Designing a helical minibinder against a DUF721 domain

The surface that the binder covered ran along a helix of the target and onto the stretch near its N-terminus, mixing exposed hydrophobic side chains with arginines and other polar groups. The target was a DUF721 domain-containing protein from the Patescibacteria group, possibly just one domain of it, and the binder was a three-helix protein of 82 residues. All structures and binding outcomes here were predicted by computer, and none was measured.

Target sequence: MMFSMKDLLPDSLRRAHITEQVAIVRALEGANRAIAQALPAGHGGDARAVSLREGTITVACLNSPAMHVISRKEIELVTAALREAPKADIRHVRVRLVQRLGGGDDVIE

Starting binder sequence: NELEELIEIILEFYDKLIRALLRSSKKSWKRIGKRLAKKFAKKLVKKFGSKKFAKKLEKKYEEEFEELAEEVIEEVEEELAQ

In silico complex, binder last:
Amino acid sequence: MMFSMKDLLPDSLRRAHITEQVAIVRALEGANRAIAQALPAGHGGDARAVSLREGTITVACLNSPAMHVISRKEIELVTAALREAPKADIRHVRVRLVQRLGGGDDVIE
Amino acid sequence: NELEELIEIILEFYDKLIRALLRSSKKSWKRIGKRLAKKFAKKLVKKFGSKKFAKKLEKKYEEEFEELAEEVIEEVEEELAQ
């Protein structure tokens, strides 16, 4: 009424936030293409890049063989992510063992 | 402190909306925006509303989040076109 939510944040700040979020998604898509190329045929679903925070891509892996493969591919994943999002801060990859690739459940929320 | 909390909720709304849009087809984007707007309106009413006027406040907040969502959708389309 007295204030609209639109007035609480400048348009430039909203656009910067959108640009940052789109870049993160593009970076993760690039990393996921590299993951699919690094894993053996038929096993491309055993790992997925799920977040980028403070320069580090986190890759969720379903099993130890996938963790081993991905942990040795840091340069390839970072390079693929930077190809998609050249201005993003991307320097490292971290692998994490998970029981399912349900990062989508957290993101849906 | 209340203002900071409100700004944080709006930024959370942008984050969740943008992520949901980028994982879905464009024909679903308006529906996603409306669904998230309703969810966040309820979140604001729980945090700042009174029980007596909760329905009216929820409708007001829902309309404001829907407006924000429409702007975000247009801006995401522009960003992807680059």

At the start, the binder's first helix laid L6, I10 and L11 against target M5, L8 and L9, then followed the target helix with Y14, I18 and L22. Its third helix helped surround target M5 and offered glutamates to target K6, R14 and R15. Each step below was made on the current lead, the best design up to that point, and compared with it.

The first step, E64N in the third helix, was predicted to be tolerated, with little change in binding. Like the glutamate, asparagine hydrogen-bonded to the backbone of target M5 and rested against that residue. A neutral amide could apparently do this job as well as an acid. The starting design remained the lead.

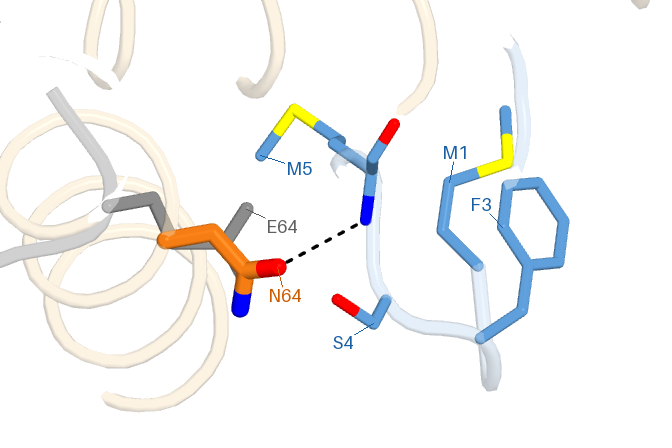
E64N beside target M1, F3, S4 and M5, with the old side chain gray, the new one orange and target residues blue. Only one of the repeated predictions is pictured each time, with dashes for its possible hydrogen bonds; the discussion ignores those that don't recur across predictions.

Y14R, E78D and E79I together were predicted to be severely damaging. Binder Y14 had lain against target L9, R14 and H17, E78 had formed a salt bridge with target R15, and E79 had met target T19, V22 and R26. The variant could not be placed reliably, so its contacts were unknown. An arginine facing target R14 might have been repelled, but the three substitutions could not be judged separately.

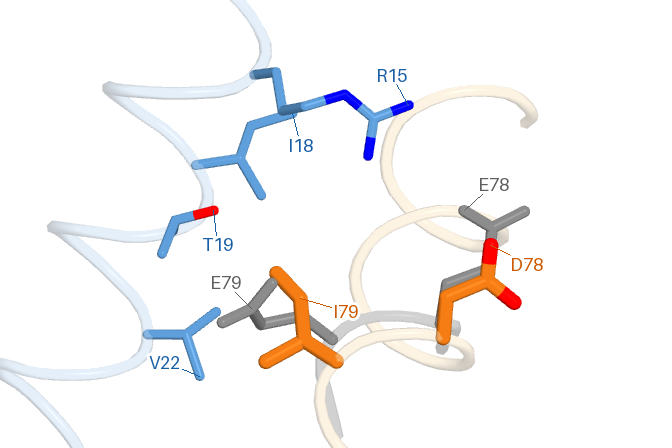
E79I and E78D with target R15, I18, T19 and V22.

E79L, near the end of the third helix, was predicted to strengthen binding. Leucine gave up the glutamate's hydrogen bond to target T19, and backbone hydrogen bonds to target R26 also disappeared, but it stayed against target T19 and V22. Binder I18 now reached target V22 too. A hydrocarbon side chain probably suited the methyl groups of this patch better than a charge did. This variant became the current lead.

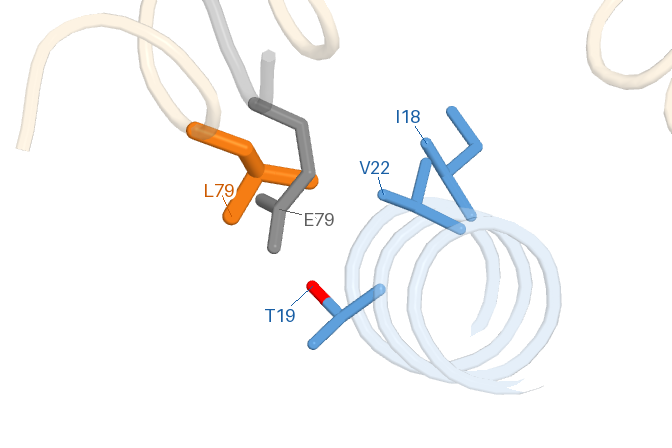
E79L with target I18, T19 and V22.

The next step combined Y14Q, K16A and L22F in the first helix and left predicted binding about the same. Glutamine kept the contact with target R14 and exchanged target H17 for I18. Binder K16 had only grazed the target, and phenylalanine covered the same target valines, V22 and V25, as leucine had. Gains elsewhere may have offset lost contacts from binder Y61 and L68. The lead did not change.

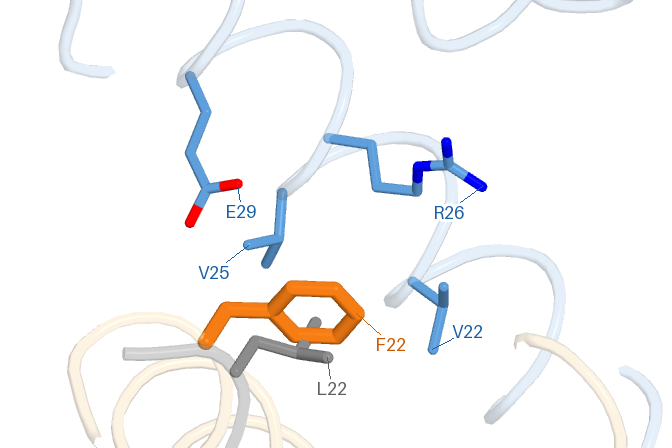
L22F with target V22, V25, R26 and E29.

With Y14Q, D15A and I18V, all in the first helix, the design was predicted to bind more tightly. Binder Q14 touched target R14 and hydrogen-bonded to target H17, a role previously filled by binder D15. Alanine kept the contact with target Q21, while valine held target Q21 and V22 but no longer reached target I18. Smaller side chains may have let the helices settle together, though no one substitution could be credited. All three were carried forward.

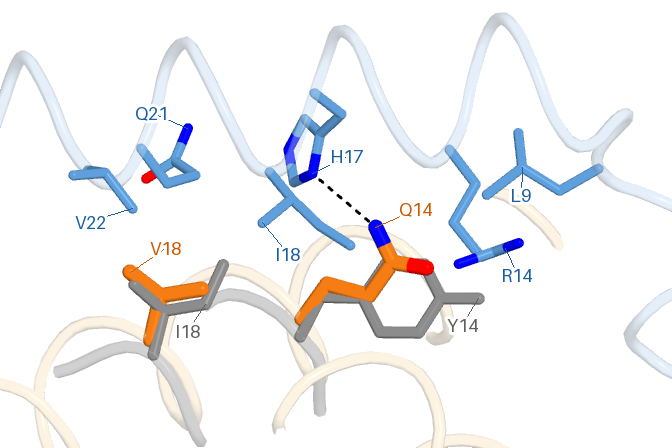
Y14Q and I18V with target L9, R14, H17, I18, Q21 and V22.

The predicted effect of E2M, L22F and L79E was neutral, and they were not kept. Binder position 2 had no lasting contact with the target in either form, and F22 again covered the two target valines. Glutamate at 79 regained its hydrogen bond to target T19. Reversing an earlier gain thus had no visible net cost, so leucine's advantage may have depended on its surroundings or been balanced by the other substitutions.

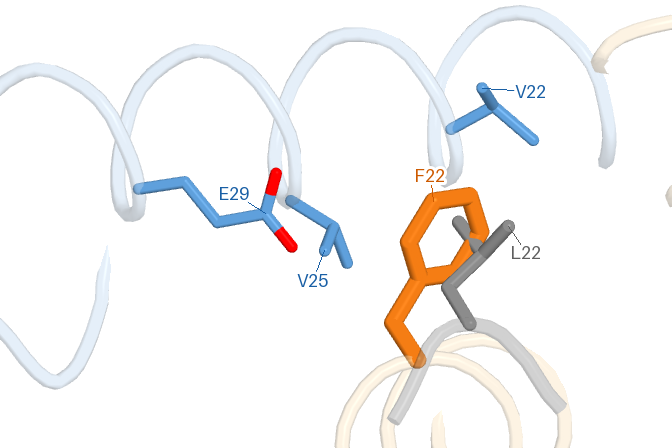
L22F with target V22, V25 and E29.

A20W, L68W and E71Y were expected to hurt badly. Binder A20 and L68 had only brushed target I108 and R14, respectively, while E71 had formed salt bridges with target K6 and R14. No dependable arrangement of the complex emerged. Three large aromatic side chains may have crowded the interface or disturbed the binder's own fold.

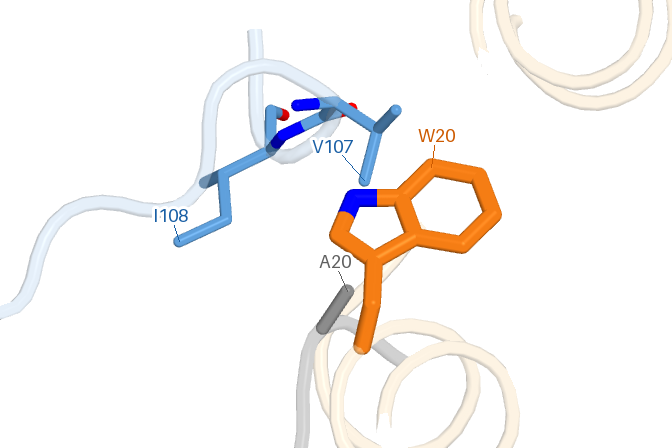
A20W near target V107 and I108, with the variant laid onto the earlier design's pose.

I10V, L36F and V76I, one in each helix, were predicted to make little difference. Valine at 10 kept target M5 but fell short of target L8, phenylalanine at 36 lost the leucine's contact with target V107, and position 76 remained on the fringe of target I18 and V22. These conservative exchanges seemed to be absorbed, and the lead stood.

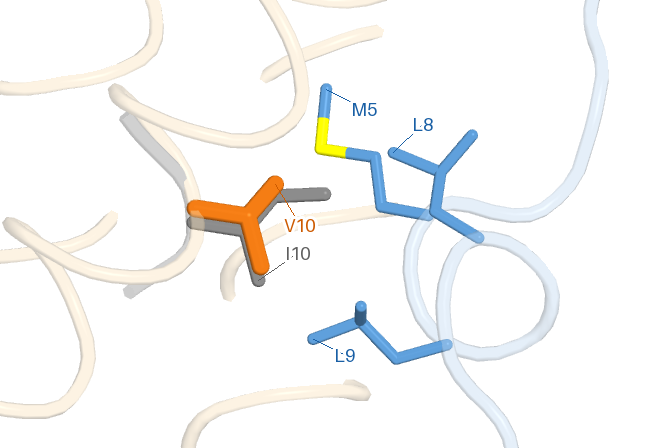
I10V with target M5, L8 and L9.

For L6M, L22F and L44M, the predicted effect was positive. In the first helix, M6 kept target L8 but let go of target F3, and F22 lay over target V22 and V25. In the second, M44 lost a faint contact with target M5. Binder L68 gained a contact with target R14. These shifts did not clearly explain the improvement, and since L22F had appeared in two neutral steps, the credit belonged to the set. It became the current lead.

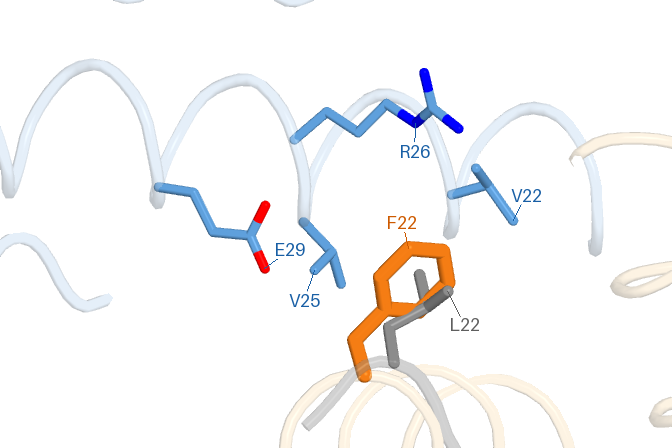
L22F with target V22, V25, R26 and E29.

R23K, I32T and E71D were predicted to weaken binding sharply. Binder R23 had skimmed target G103, G104 and D106, I32 had leaned on target I108, and E71 had paired with target R14. The variant's position on the target was too uncertain to read contacts from. Threonine in place of isoleucine may have removed hydrophobic support from the second helix, but this step did not isolate it.

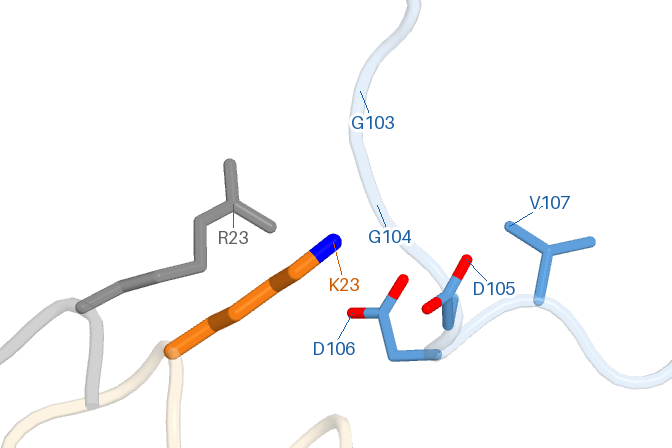
R23K with target G103, G104, D105, D106 and V107.

K16A, Y61W and E78K were expected neither to help nor to hurt, and were set aside. Tryptophan in the third helix made fuller contact with target M2 and M5 than tyrosine had, while binder Q14 lost touch with target R14. A16 merely grazed target D106. Position 78 did not engage the target before or after, which probably explained why a charge reversal could be accommodated.

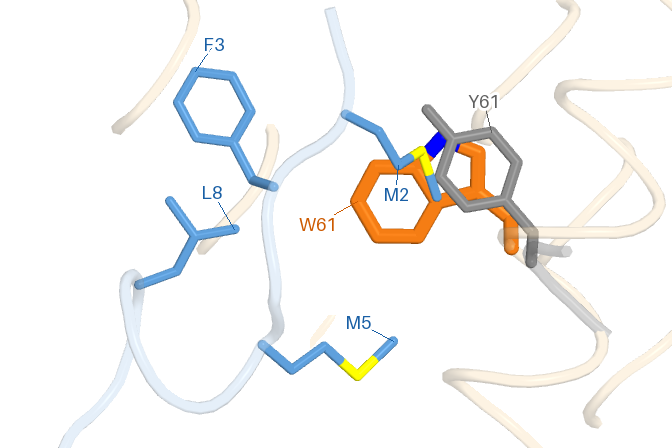
Y61W with target M2, F3, M5 and L8.

The design carrying A15N, I32V and E78D was predicted to bind more weakly. Asparagine still met target Q21, but neighboring binder Q14 lost its hydrogen bond to target H17. Valine at 32 no longer reached target I108, and position 78 stayed clear of the target. Either lost contact could have contributed.

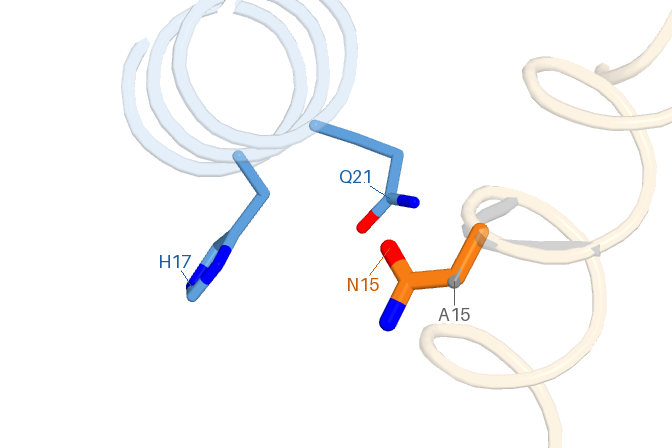
A15N with target H17 and Q21.

L11T, A15Q and L36E had a negative predicted effect. Threonine kept target H17 but lost target L9, glutamine remained against target Q21, and glutamate at 36 abandoned target I108. Binder I10, Q14 and I32 also lost contacts, with target L8, R14 and I108 respectively. Replacing two leucines with polar residues plausibly left hydrophobic parts of the target less well covered.

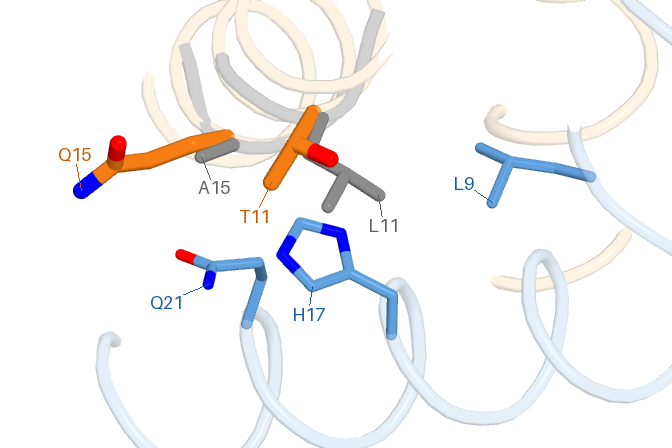
A15Q and L11T with target L9, H17 and Q21.

Q14L, E64L and L79V were predicted to be highly damaging. Leucine at 14 lost the hydrogen bond to target H17 and only skimmed its surroundings. Leucine at 64 still touched target M5 but could not hydrogen-bond to its backbone. The shorter valine at 79 lost target T19 and scarcely reached target V22. Three separate anchors had loosened at once, which probably accounted for the size of the loss.

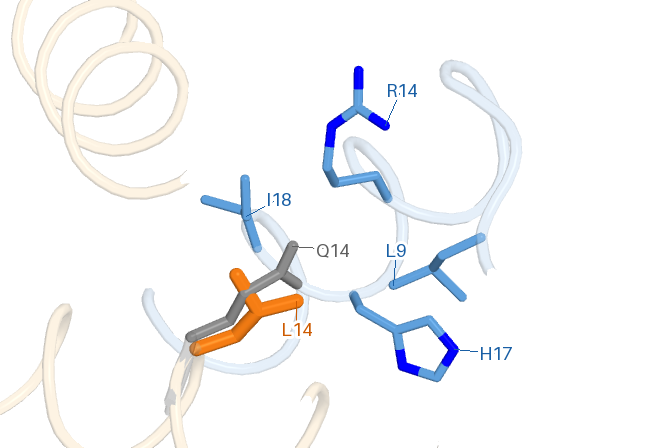
Q14L with target L9, R14, H17 and I18.

Y61W alone was predicted to be tolerated, without a clear gain, and was not adopted. The larger ring settled against target M5, which tyrosine had only brushed, and binder L68 also met that methionine. With binder E64 and F65 already beside it, further coverage may have had little to add.

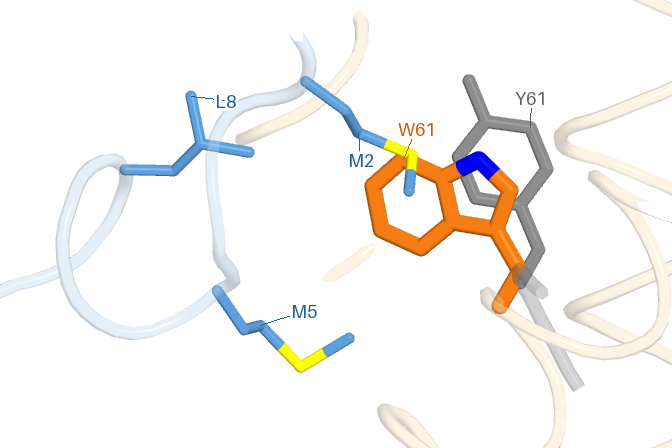
Y61W with target M2, M5 and L8.

E71D alone was expected to leave binding essentially unchanged. The shorter aspartate lost the salt bridge to target R14 and made only glancing contact with target K6 and R14, while binder Q14 also lost target R14. That salt bridge therefore appeared dispensable, and the earlier failure of R23K, I32T and E71D probably required at least one of the other two substitutions. The lead was retained.

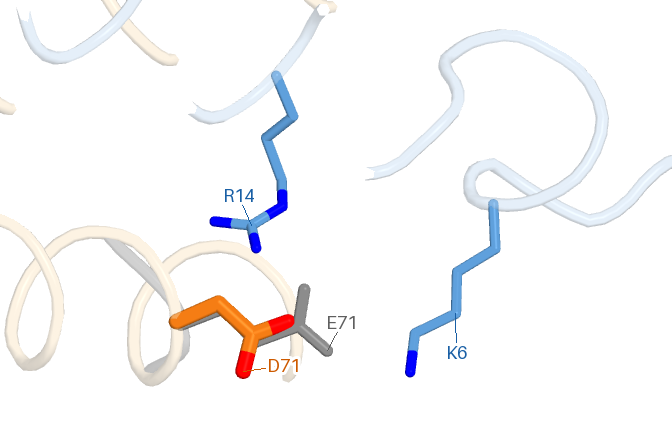
E71D with target K6 and R14.

The best design overall carried L6M, Y14Q, D15A, I18V, L22F, L44M and E79L. It was predicted to bind much more tightly than the starting design, with a confidently modelled interface.

Final binder sequence: NELEEMIEIILEFQAKLVRALFRSSKKSWKRIGKRLAKKFAKKMVKKFGSKKFAKKLEKKYEEEFEELAEEVIEEVEELLAQ

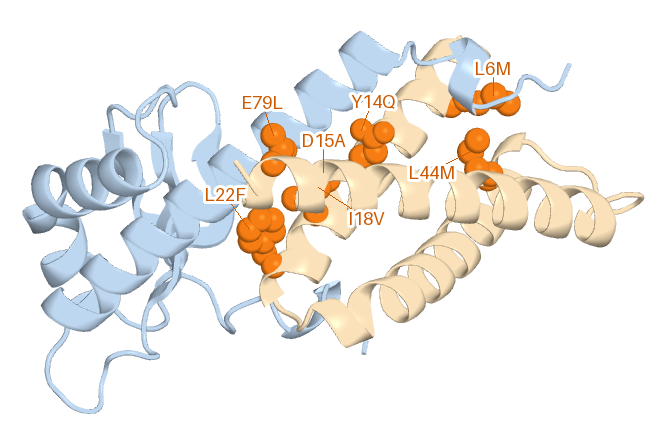
The whole final complex, with the target pale blue, the binder pale orange and side chains that differ from the start shown as orange spheres.

The predictions favored a hydrophobic strip along the target: binder M6, I10, L11 and F65 around target M5, L8 and L9, then V72, V18, F22 and L79 over target I18, V22 and V25. Leucine at 79 was the only substitution predicted to help in isolation, and variants with isoleucine or valine there fared badly, though both carried other changes. Binder I32 and L36 covered target I108, and both steps that shrank I32 lowered predicted binding.

Among the polar positions, the predictions favored glutamine at binder 14 to meet target H17, a small alanine at 15 against target Q21, and a side chain at 64, acid or amide, able to hydrogen-bond to the backbone of target M5. Binder E75 paired with target R15 but was never varied, while the salt bridge from E71 could be given up and extra bulk at 61 brought no benefit. The combinations to avoid, on these predictions, were those that made hydrophobic contact positions polar, removed both hydrogen bonds from 14 and 64, put arginine at 14, or introduced several large aromatic rings at once.